# A nanobody against a Pasteurellaceae helix-turn-helix domain

The target is a small helix-turn-helix domain from Pasteurellaceae, possibly part of a larger protein. The site considered here comprises its N-terminal helix, the flanking loops and a stretch near the C-terminus.

Target sequence: MRISDRLKQILGVKGMSIKEFSELTGISYRSAMNYLNERRYPNVEGLVKIHKALGIGITWLLTGKGVMFQSTM

Starting nanobody: EVQLVESGGGLVQPGGSLRLSCAASGSISSFLYLAWYRQAPGKGRELVAGIFRNGFAIYADSVKGRFTISRDNAKNTLYLQMNSLRPEDTAVYYCAFSLSPSNLETNADYWGQGTLVTVSS

Structure prediction before any mutation:
């Protein structure tokens, strides 16, 4: 599976629209669309926004290994 | 509880097309995730395509651009359109439905009995 597939899985599991994802993460709608449609990979700033907003394990998002949701300490 | 019955499998030549159907005995709209898995002889079961309740679909890399997952909630049916079939697509295909998000690559809550797809010249 690709990074875009795992992002779609996150949105599917959470029941989020692209607009809701953009609003919650602070990623622009255009960038969110580009990530989900495999036009661009998230940069480091985008990965941090996704992690902070949704608790997503960055290793899982990038590789499929590890846990999907990582608790914050 | 729901019962799932696959249909549409068969023998087809390379480059051919098949459409698989999965008829459910009850409403499919309440499930979080509907998917097709496949298992070739001597291999583990792998995800082929899945569709979430919100409409997002995911595909295995080996089938992207060739296969399309879809559903008809009014008919309680899940579909897999398979185009440009290859010998490596030969497998038993299973539909499966999940209520919650746990290990969706290999596991689901309800399973069909499977339908055989053979791609051979």
């Amino acid at each position: 599976m690709r990074i875009s597939d795992r992002l779609k899985q996150i949105l599917g599991v959470k029941g989020m629209s692209i607009k809701e994802f953009s609003e919650l993460t602070g990623i622009s709608y255009r960038s969110a669309m580009n990530y989900l449609n495999e036009r661009r990979y998230p940069n480091v700033e985008g990965l941090v926004k996704i992690h902070k907003a949704l608790g997503i394990g960055i290793t899982w998002l990038l590789t499929g290994k590890g846990v999907m949701f990582q608790s914050t300490m | 509880e729901v019962q799932l019955v696959e249909s549409g499998g068969g023998l087809v030549q390379p480059g051919g097309s098949l459409r698989l159907s999965c008829a459910a005995s009850g409403s499919i709209s309440s499930f979080l995730y509907l998917a097709w898995y496949r298992q070739a002889p001597g291999k583990g079961r792998e995800l082929v395509a899945g569709i979430f309740r919100n409409g997002f679909a995911i595909y295995a890399d080996s089938v992207k651009g060739r296969f399309t997952i879809s559903r008809d909630n009014a008919k309680n049916t899940l579909y897999l359109q398979m185009n440009s079939l290859r010998p490596e697509d030969t497998a038993v295909y299973y539909c499966a439905f999940s209520l919650s998000p746990s290990n969706l690559e290999t596991n689901a809550d309800y399973w069909g009995q499977g339908t055989l797809v053979t791609v051979s010249s």

Every structure and binding effect described here is predicted by computation, not measured in a laboratory. Numbering is sequential along each chain, without an antibody scheme. Mutations are always in the nanobody, within its binding loops CDR1, CDR2 and CDR3. Each mutant is built on the running best and compared with it. That is initially the starting design, which the model cannot place on the target with confidence.

## 1. Positions 52, 104 and 105

With arginine in place of Phe52, serine in place of Leu104 and glycine in place of Glu105, computed binding goes down. CDR2 trades a ring for a charge and CDR3 loses bulk, but neither design has a reliable pose to explain the result.

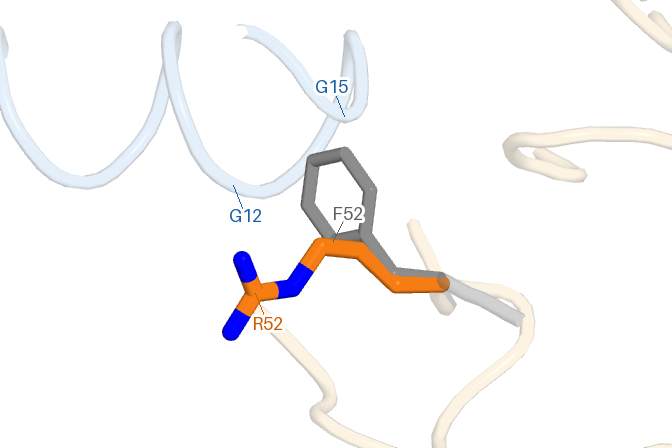
Arginine replaces Phe52 near target Gly12 and Gly15, with the old binder overlaid on the new pose, the old side chain gray, the new orange and the target's residues blue. The close-ups each come from a single predicted structure, whose polar contacts are dashed; the description keeps to bonds found in a majority of the models.

## 2. Positions 52, 56 and 101

Tyrosine in place of Phe52, arginine in place of Phe56 and isoleucine in place of Pro101 give a poorer predicted binder. CDR2 becomes more polar and CDR3 loses proline's rigidity, while the placement remains uncertain.

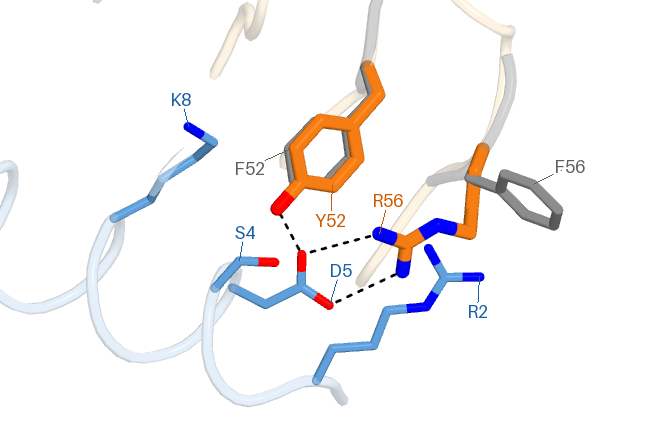
Arg56 and Tyr52 are shown with target Arg2, Ser4, Asp5 and Lys8, the old binder overlaid on the new pose.

## 3. Position 54

Leucine in place of Asn54 scores below the running best. This CDR2 side chain keeps roughly its size but can no longer form hydrogen bonds. Without a trustworthy pose, no lost partner can be identified.

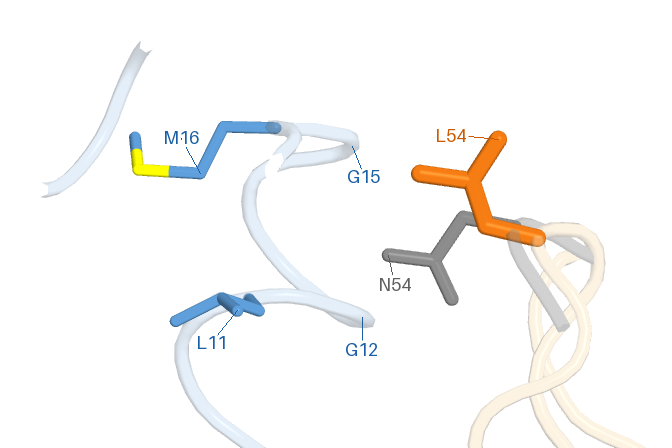
Leucine replaces Asn54 near target Leu11, Gly12, Gly15 and Met16.

## 4. Positions 56, 58 and 105

A mutant with methionine in place of Phe56, glutamine in place of Ile58 and tryptophan in place of Glu105 is less likely to bind, by the model. CDR2 gains flexible side chains and CDR3 swaps an acid for a large ring, but no definite interface emerges.

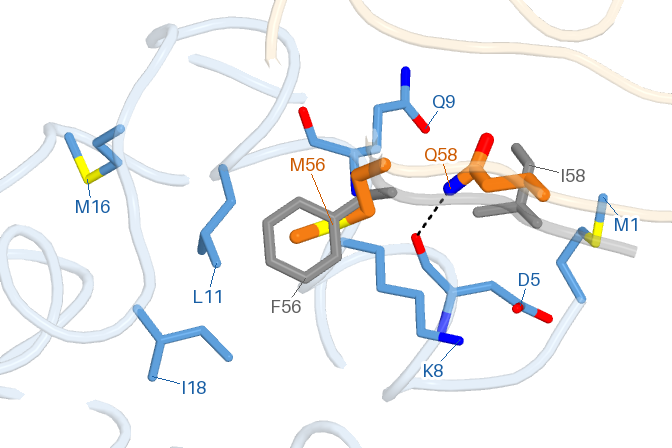
Gln58 and Met56 are shown with target residues including Met1, Lys8, Gln9 and Leu11.

## 5. Positions 52, 59 and 104

Isoleucine in place of Phe52, leucine in place of Tyr59 and glutamate in place of Leu104 are together expected to reduce affinity. CDR2 loses aromatic surface and CDR3 gains a charge. The pose is again too uncertain to assign a cause.

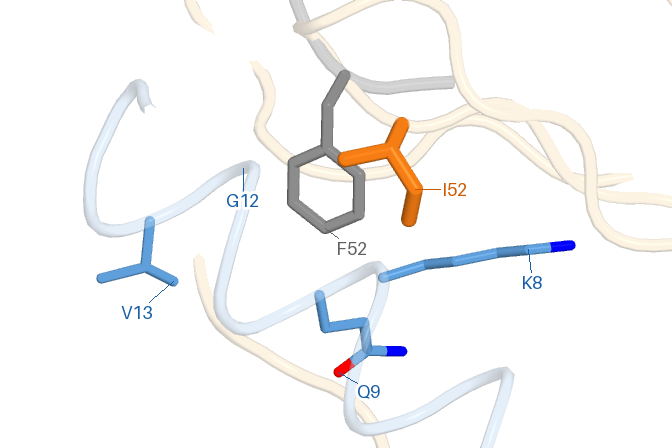
Isoleucine replaces Phe52 near target Lys8, Gln9, Gly12 and Val13.

## 6. Positions 52, 54 and 56

With tryptophan in place of Phe52, lysine in place of Asn54 and histidine in place of Phe56, predicted binding falls. This bulkier, more polar CDR2 also lacks a dependable placement.

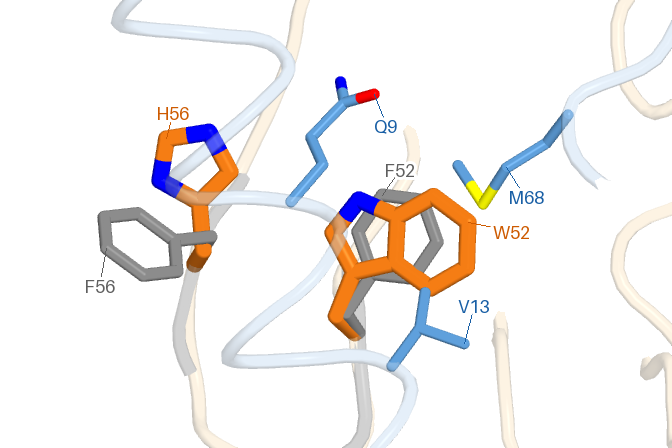
Trp52 and His56 are shown with target Gln9, Val13 and Met68, the old binder overlaid on the new pose.

## 7. Positions 54 and 58

Tyrosine in place of both Asn54 and Ile58 scores below the running best. The added rings in CDR2 yield no convincing pose, so the starting design is kept.

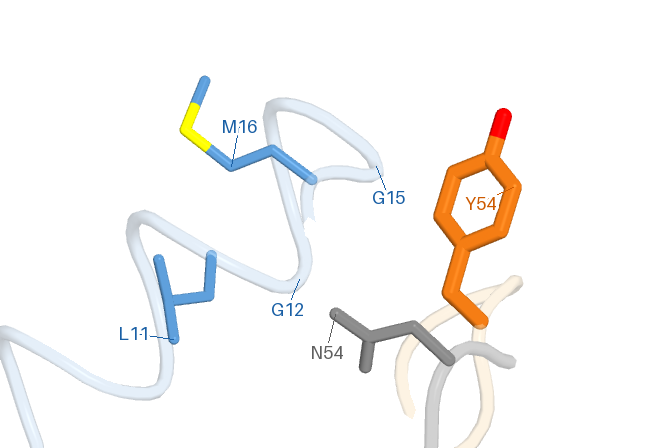
Tyrosine replaces Asn54 near target Leu11, Gly12, Gly15 and Met16.

## 8. Positions 56 and 99

Leucine in place of Phe56 and asparagine in place of Leu99 make a better predicted binder. A confident pose appears, with Leu56 in CDR2 resting against target Lys8 and Leu11. The hydrocarbon stem of a lysine and a neighboring leucine are natural partners for an aliphatic group. Asn99 in CDR3 has no lasting contact but could influence the loop's shape, so neither mutation takes sole credit. Both enter the running best.

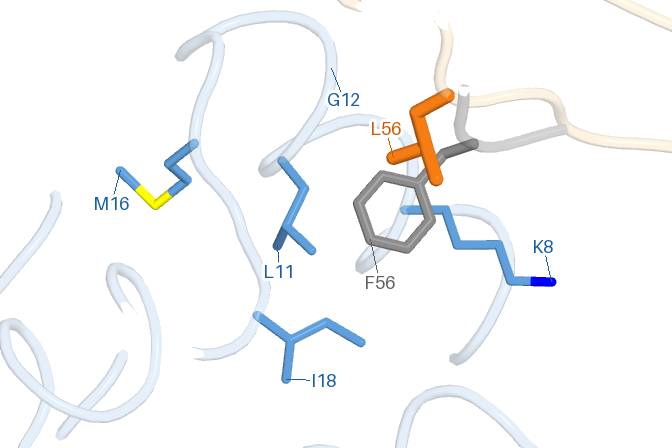
Leucine replaces Phe56 near target Lys8, Leu11, Gly12, Met16 and Ile18.

## 9. Positions 54 and 101

With leucine in place of Asn54 and isoleucine in place of Pro101, computed binding drops sharply. In the running best, Asn54 hydrogen-bonds to the backbone of target Leu11 and lies against target Gly15, while Pro101 nestles against target Val13, Met68 and Phe69. The mutant has no reliable pose. Losing the polar anchor, the rigid ring or both could be responsible.

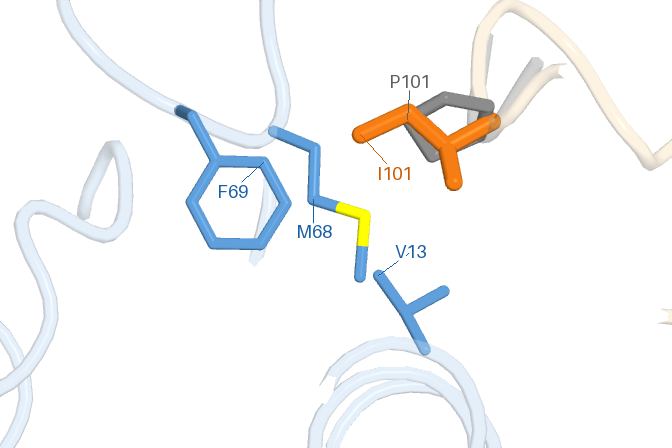
Isoleucine replaces Pro101 near target Val13, Met68 and Phe69.

## 10. Position 56

Isoleucine in place of Leu56 is expected to enhance affinity. Both isomers lie against target Lys8 and Leu11, so the contacts alone do not explain the gain. Branching closer to the backbone may give a snugger or steadier fit. Ile56 is carried forward.

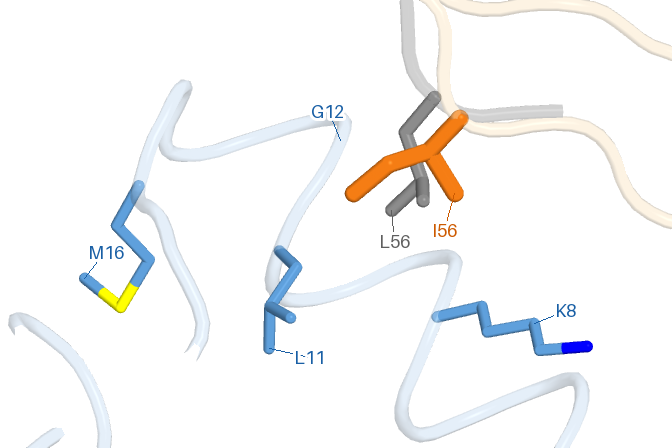
Isoleucine replaces Leu56 near target Lys8, Leu11, Gly12 and Met16.

## 11. Position 54

Tyrosine in place of Asn54 gives a much poorer predicted binder. The ring still meets target Gly15, but the hydrogen bond to the backbone of target Leu11 disappears. Backbone carbonyls near the end of a helix often need an outside donor, and asparagine's short amide appears well placed to supply one. Ile56 and Asn54 remain in the running best.

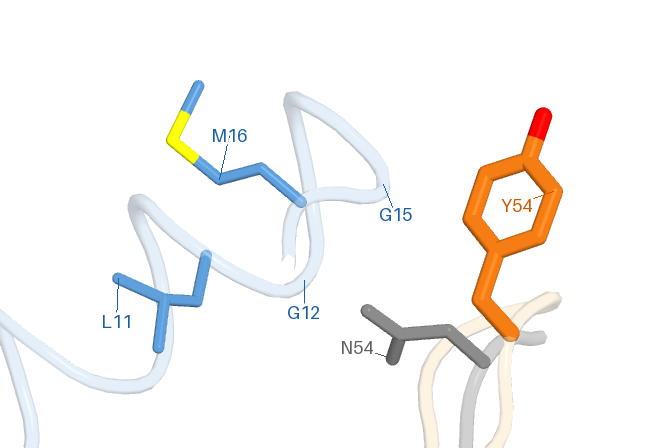
Tyrosine replaces Asn54 near target Leu11, Gly12, Gly15 and Met16.

## 12. Positions 32 and 104

Valine in place of Leu32 and phenylalanine in place of Leu104 score below the running best. In CDR1, the shorter valine only grazes target Val13, which leucine pressed against. Phe104 in CDR3 covers target Gln9, Val13 and Met68, where leucine only brushed Gln9 and Val13. Elsewhere, binder Leu47 leaves target Met1, and binder Lys64 loses its salt bridge to target Glu38. The ring's added contact apparently does not offset the losses.

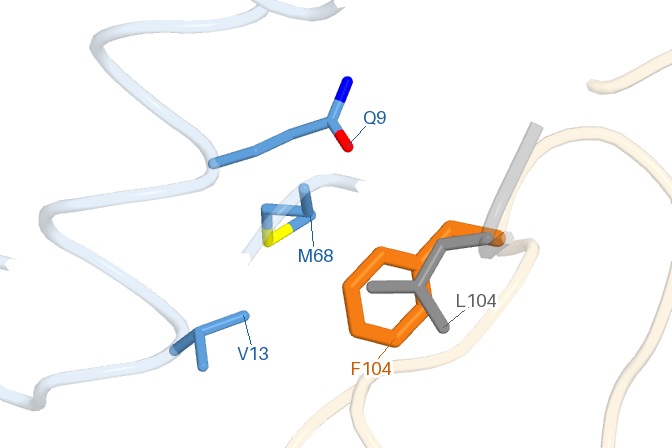
Phenylalanine replaces Leu104 near target Gln9, Val13 and Met68.

## 13. Positions 32, 104 and 107

With valine in place of Leu32, phenylalanine in place of Leu104 and serine in place of Asn107, computed binding goes down. Val32 again falls short of firm contact with target Val13, while Phe104 lies against target Val13 and Met68. Neither residue at 107 engages the target steadily. The shortened position 32 is a plausible cause, though it is never separated from Phe104.

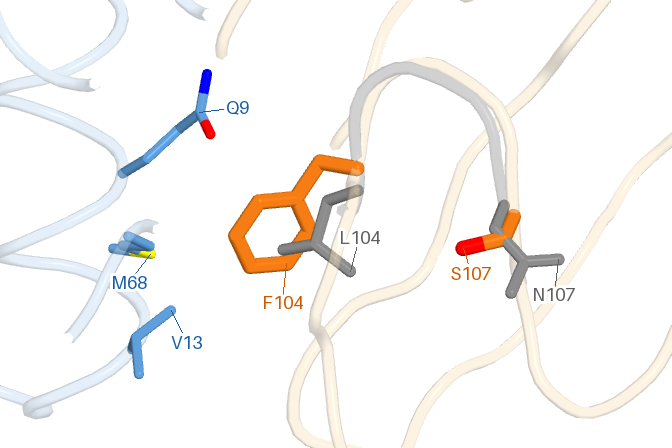
Phe104 and Ser107 are shown with target Gln9, Val13 and Met68.

## 14. Position 58

Leucine in place of Ile58 leaves predicted binding about level. This CDR2 position keeps target Lys8 and Gln9 as neighbors and exchanges target Met1 for Asp5. Binder Lys64 loses its salt bridge to target Glu38, suggesting that this pairing is dispensable. Ile58 stays.

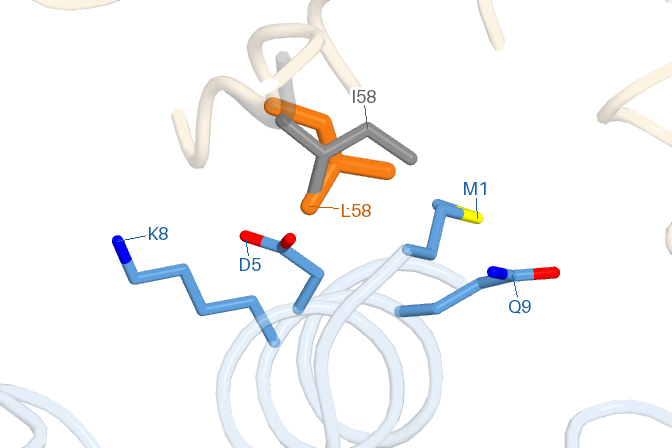
Leucine replaces Ile58 near target Met1, Asp5, Lys8 and Gln9.

## 15. Position 59

Phenylalanine in place of Tyr59 scores about the same as the running best. Tyrosine skims target Met1 and Asp5, and phenylalanine skims only Asp5. The hydroxyl seems to contribute little at this edge of CDR2, and Tyr59 is retained.

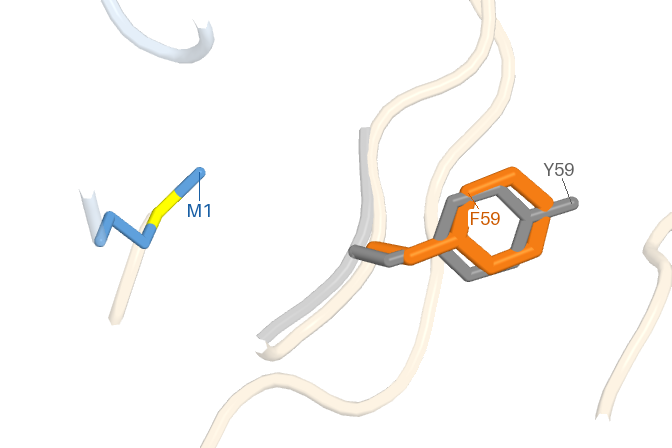
Phenylalanine replaces Tyr59 near target Met1.

## 16. Positions 54 and 105

Valine in place of Asn54 and aspartate in place of Glu105 are expected to reduce affinity. Val54 keeps the contact with target Gly15 but, like tyrosine, loses the hydrogen bond to target Leu11. Glutamate rested against target Met1, whereas the shorter aspartate makes only glancing contact with target Met1, Gln9 and Gly64. Either change could contribute.

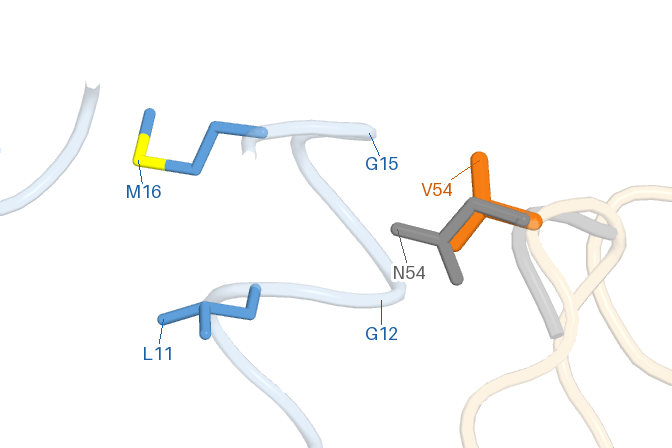
Valine replaces Asn54 near target Leu11, Gly12, Gly15 and Met16.

## 17. Positions 33, 57 and 107

With phenylalanine in place of Tyr33, threonine in place of Ala57 and serine in place of Asn107, the nanobody is more likely to bind, by the model. Positions 33 in CDR1 and 107 in CDR3 have no persistent target contact before or after, and 57 in CDR2 still just brushes target Lys8.

The new contacts arise elsewhere in CDR3. Binder Ser102 forms a backbone-to-backbone hydrogen bond with target Met68, and binder Asn103 hydrogen-bonds to the backbone of target Gly64 and Gly66. The mutations may help seat this loop indirectly, although none is tested alone. All three join the running best.

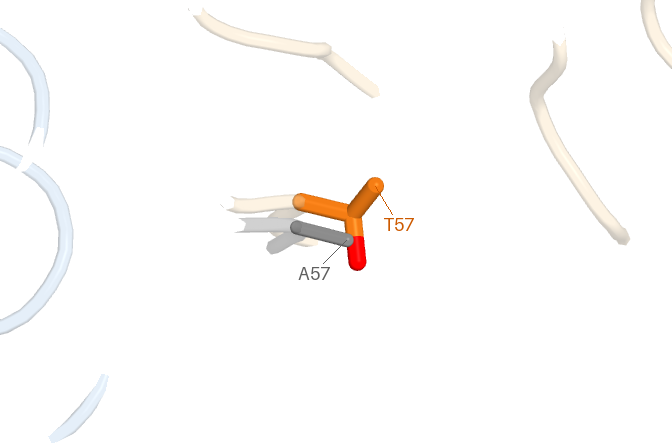
Threonine replaces Ala57, with no target residue close enough to be drawn.

## 18. Positions 52 and 104

Tyrosine in place of both Phe52 and Leu104 scores far below the running best. Tyr52 covers target Gln9, Gly12 and Val13 just as phenylalanine does. Tyr104 grazes only target Val13, where leucine also brushed Gln9 and Met68. The hydrogen bonds from binder Ser102 and Asn103 to the target backbone vanish. A disturbed CDR3 is a likely explanation, but either tyrosine could be the cause.

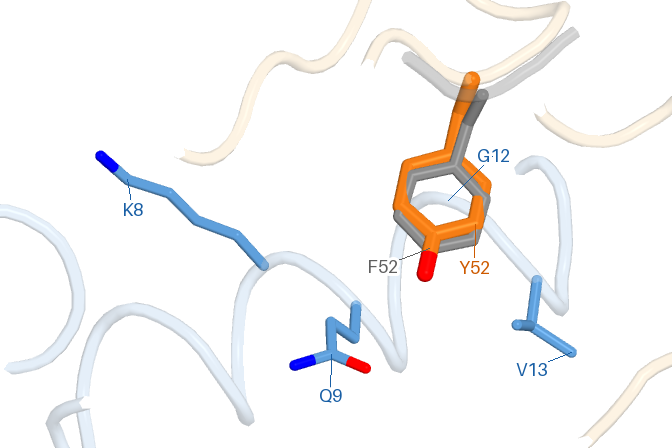
Tyrosine replaces Phe52 near target Lys8, Gln9, Gly12 and Val13.

## What the target asks of a binder

The best design overall is mutant 17, which carries Phe33, Ile56, Thr57, Asn99 and Ser107. It is a far better predicted binder than the start and has a confidently modelled interface.

Final sequence: EVQLVESGGGLVQPGGSLRLSCAASGSISSFLFLAWYRQAPGKGRELVAGIFRNGITIYADSVKGRFTISRDNAKNTLYLQMNSLRPEDTAVYYCAFSNSPSNLETSADYWGQGTLVTVSS

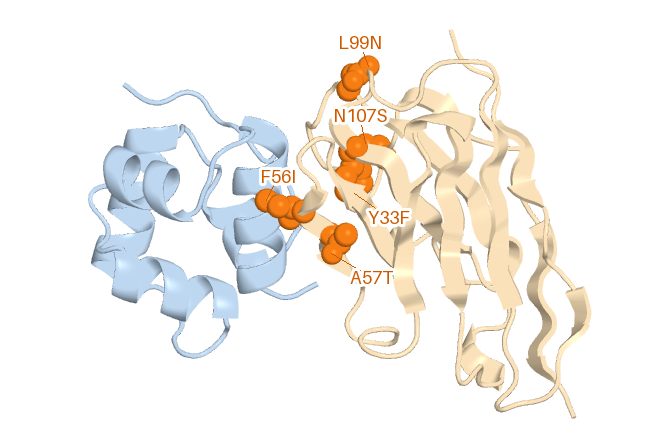
The final complex shows the target in pale blue, the binder in pale orange and side chains that differ from the start as orange spheres.

The predictions favor nonpolar side chains along the target's first helix. Binder Phe52 lies over target Gln9, Gly12 and Val13, where glycine leaves room for a ring, and binder Leu32 and Pro101 converge on that same valine. Position 56 prefers isoleucine to leucine against target Lys8 and Leu11, while 58 accepts either beside Lys8 and Gln9. Framework Leu47 meets target Met1.

The favored polar contacts are largely with the target's backbone: binder Asn54 to Leu11, and binder Ser102 and Asn103 to the C-terminal loop. Binder Glu105 rests against target Met1, forms a salt bridge with Arg6 and hydrogen-bonds to Gln9. Framework Asp61 and Lys64 pair with target Arg2 and Asp5 respectively, though each also lies near a like charge.

The predictions most clearly discourage replacing Asn54. Less certainly, because these mutations come in combinations, they disfavor shortening Leu32 or Glu105, replacing Phe52 or Pro101, and placing an aromatic ring at 104.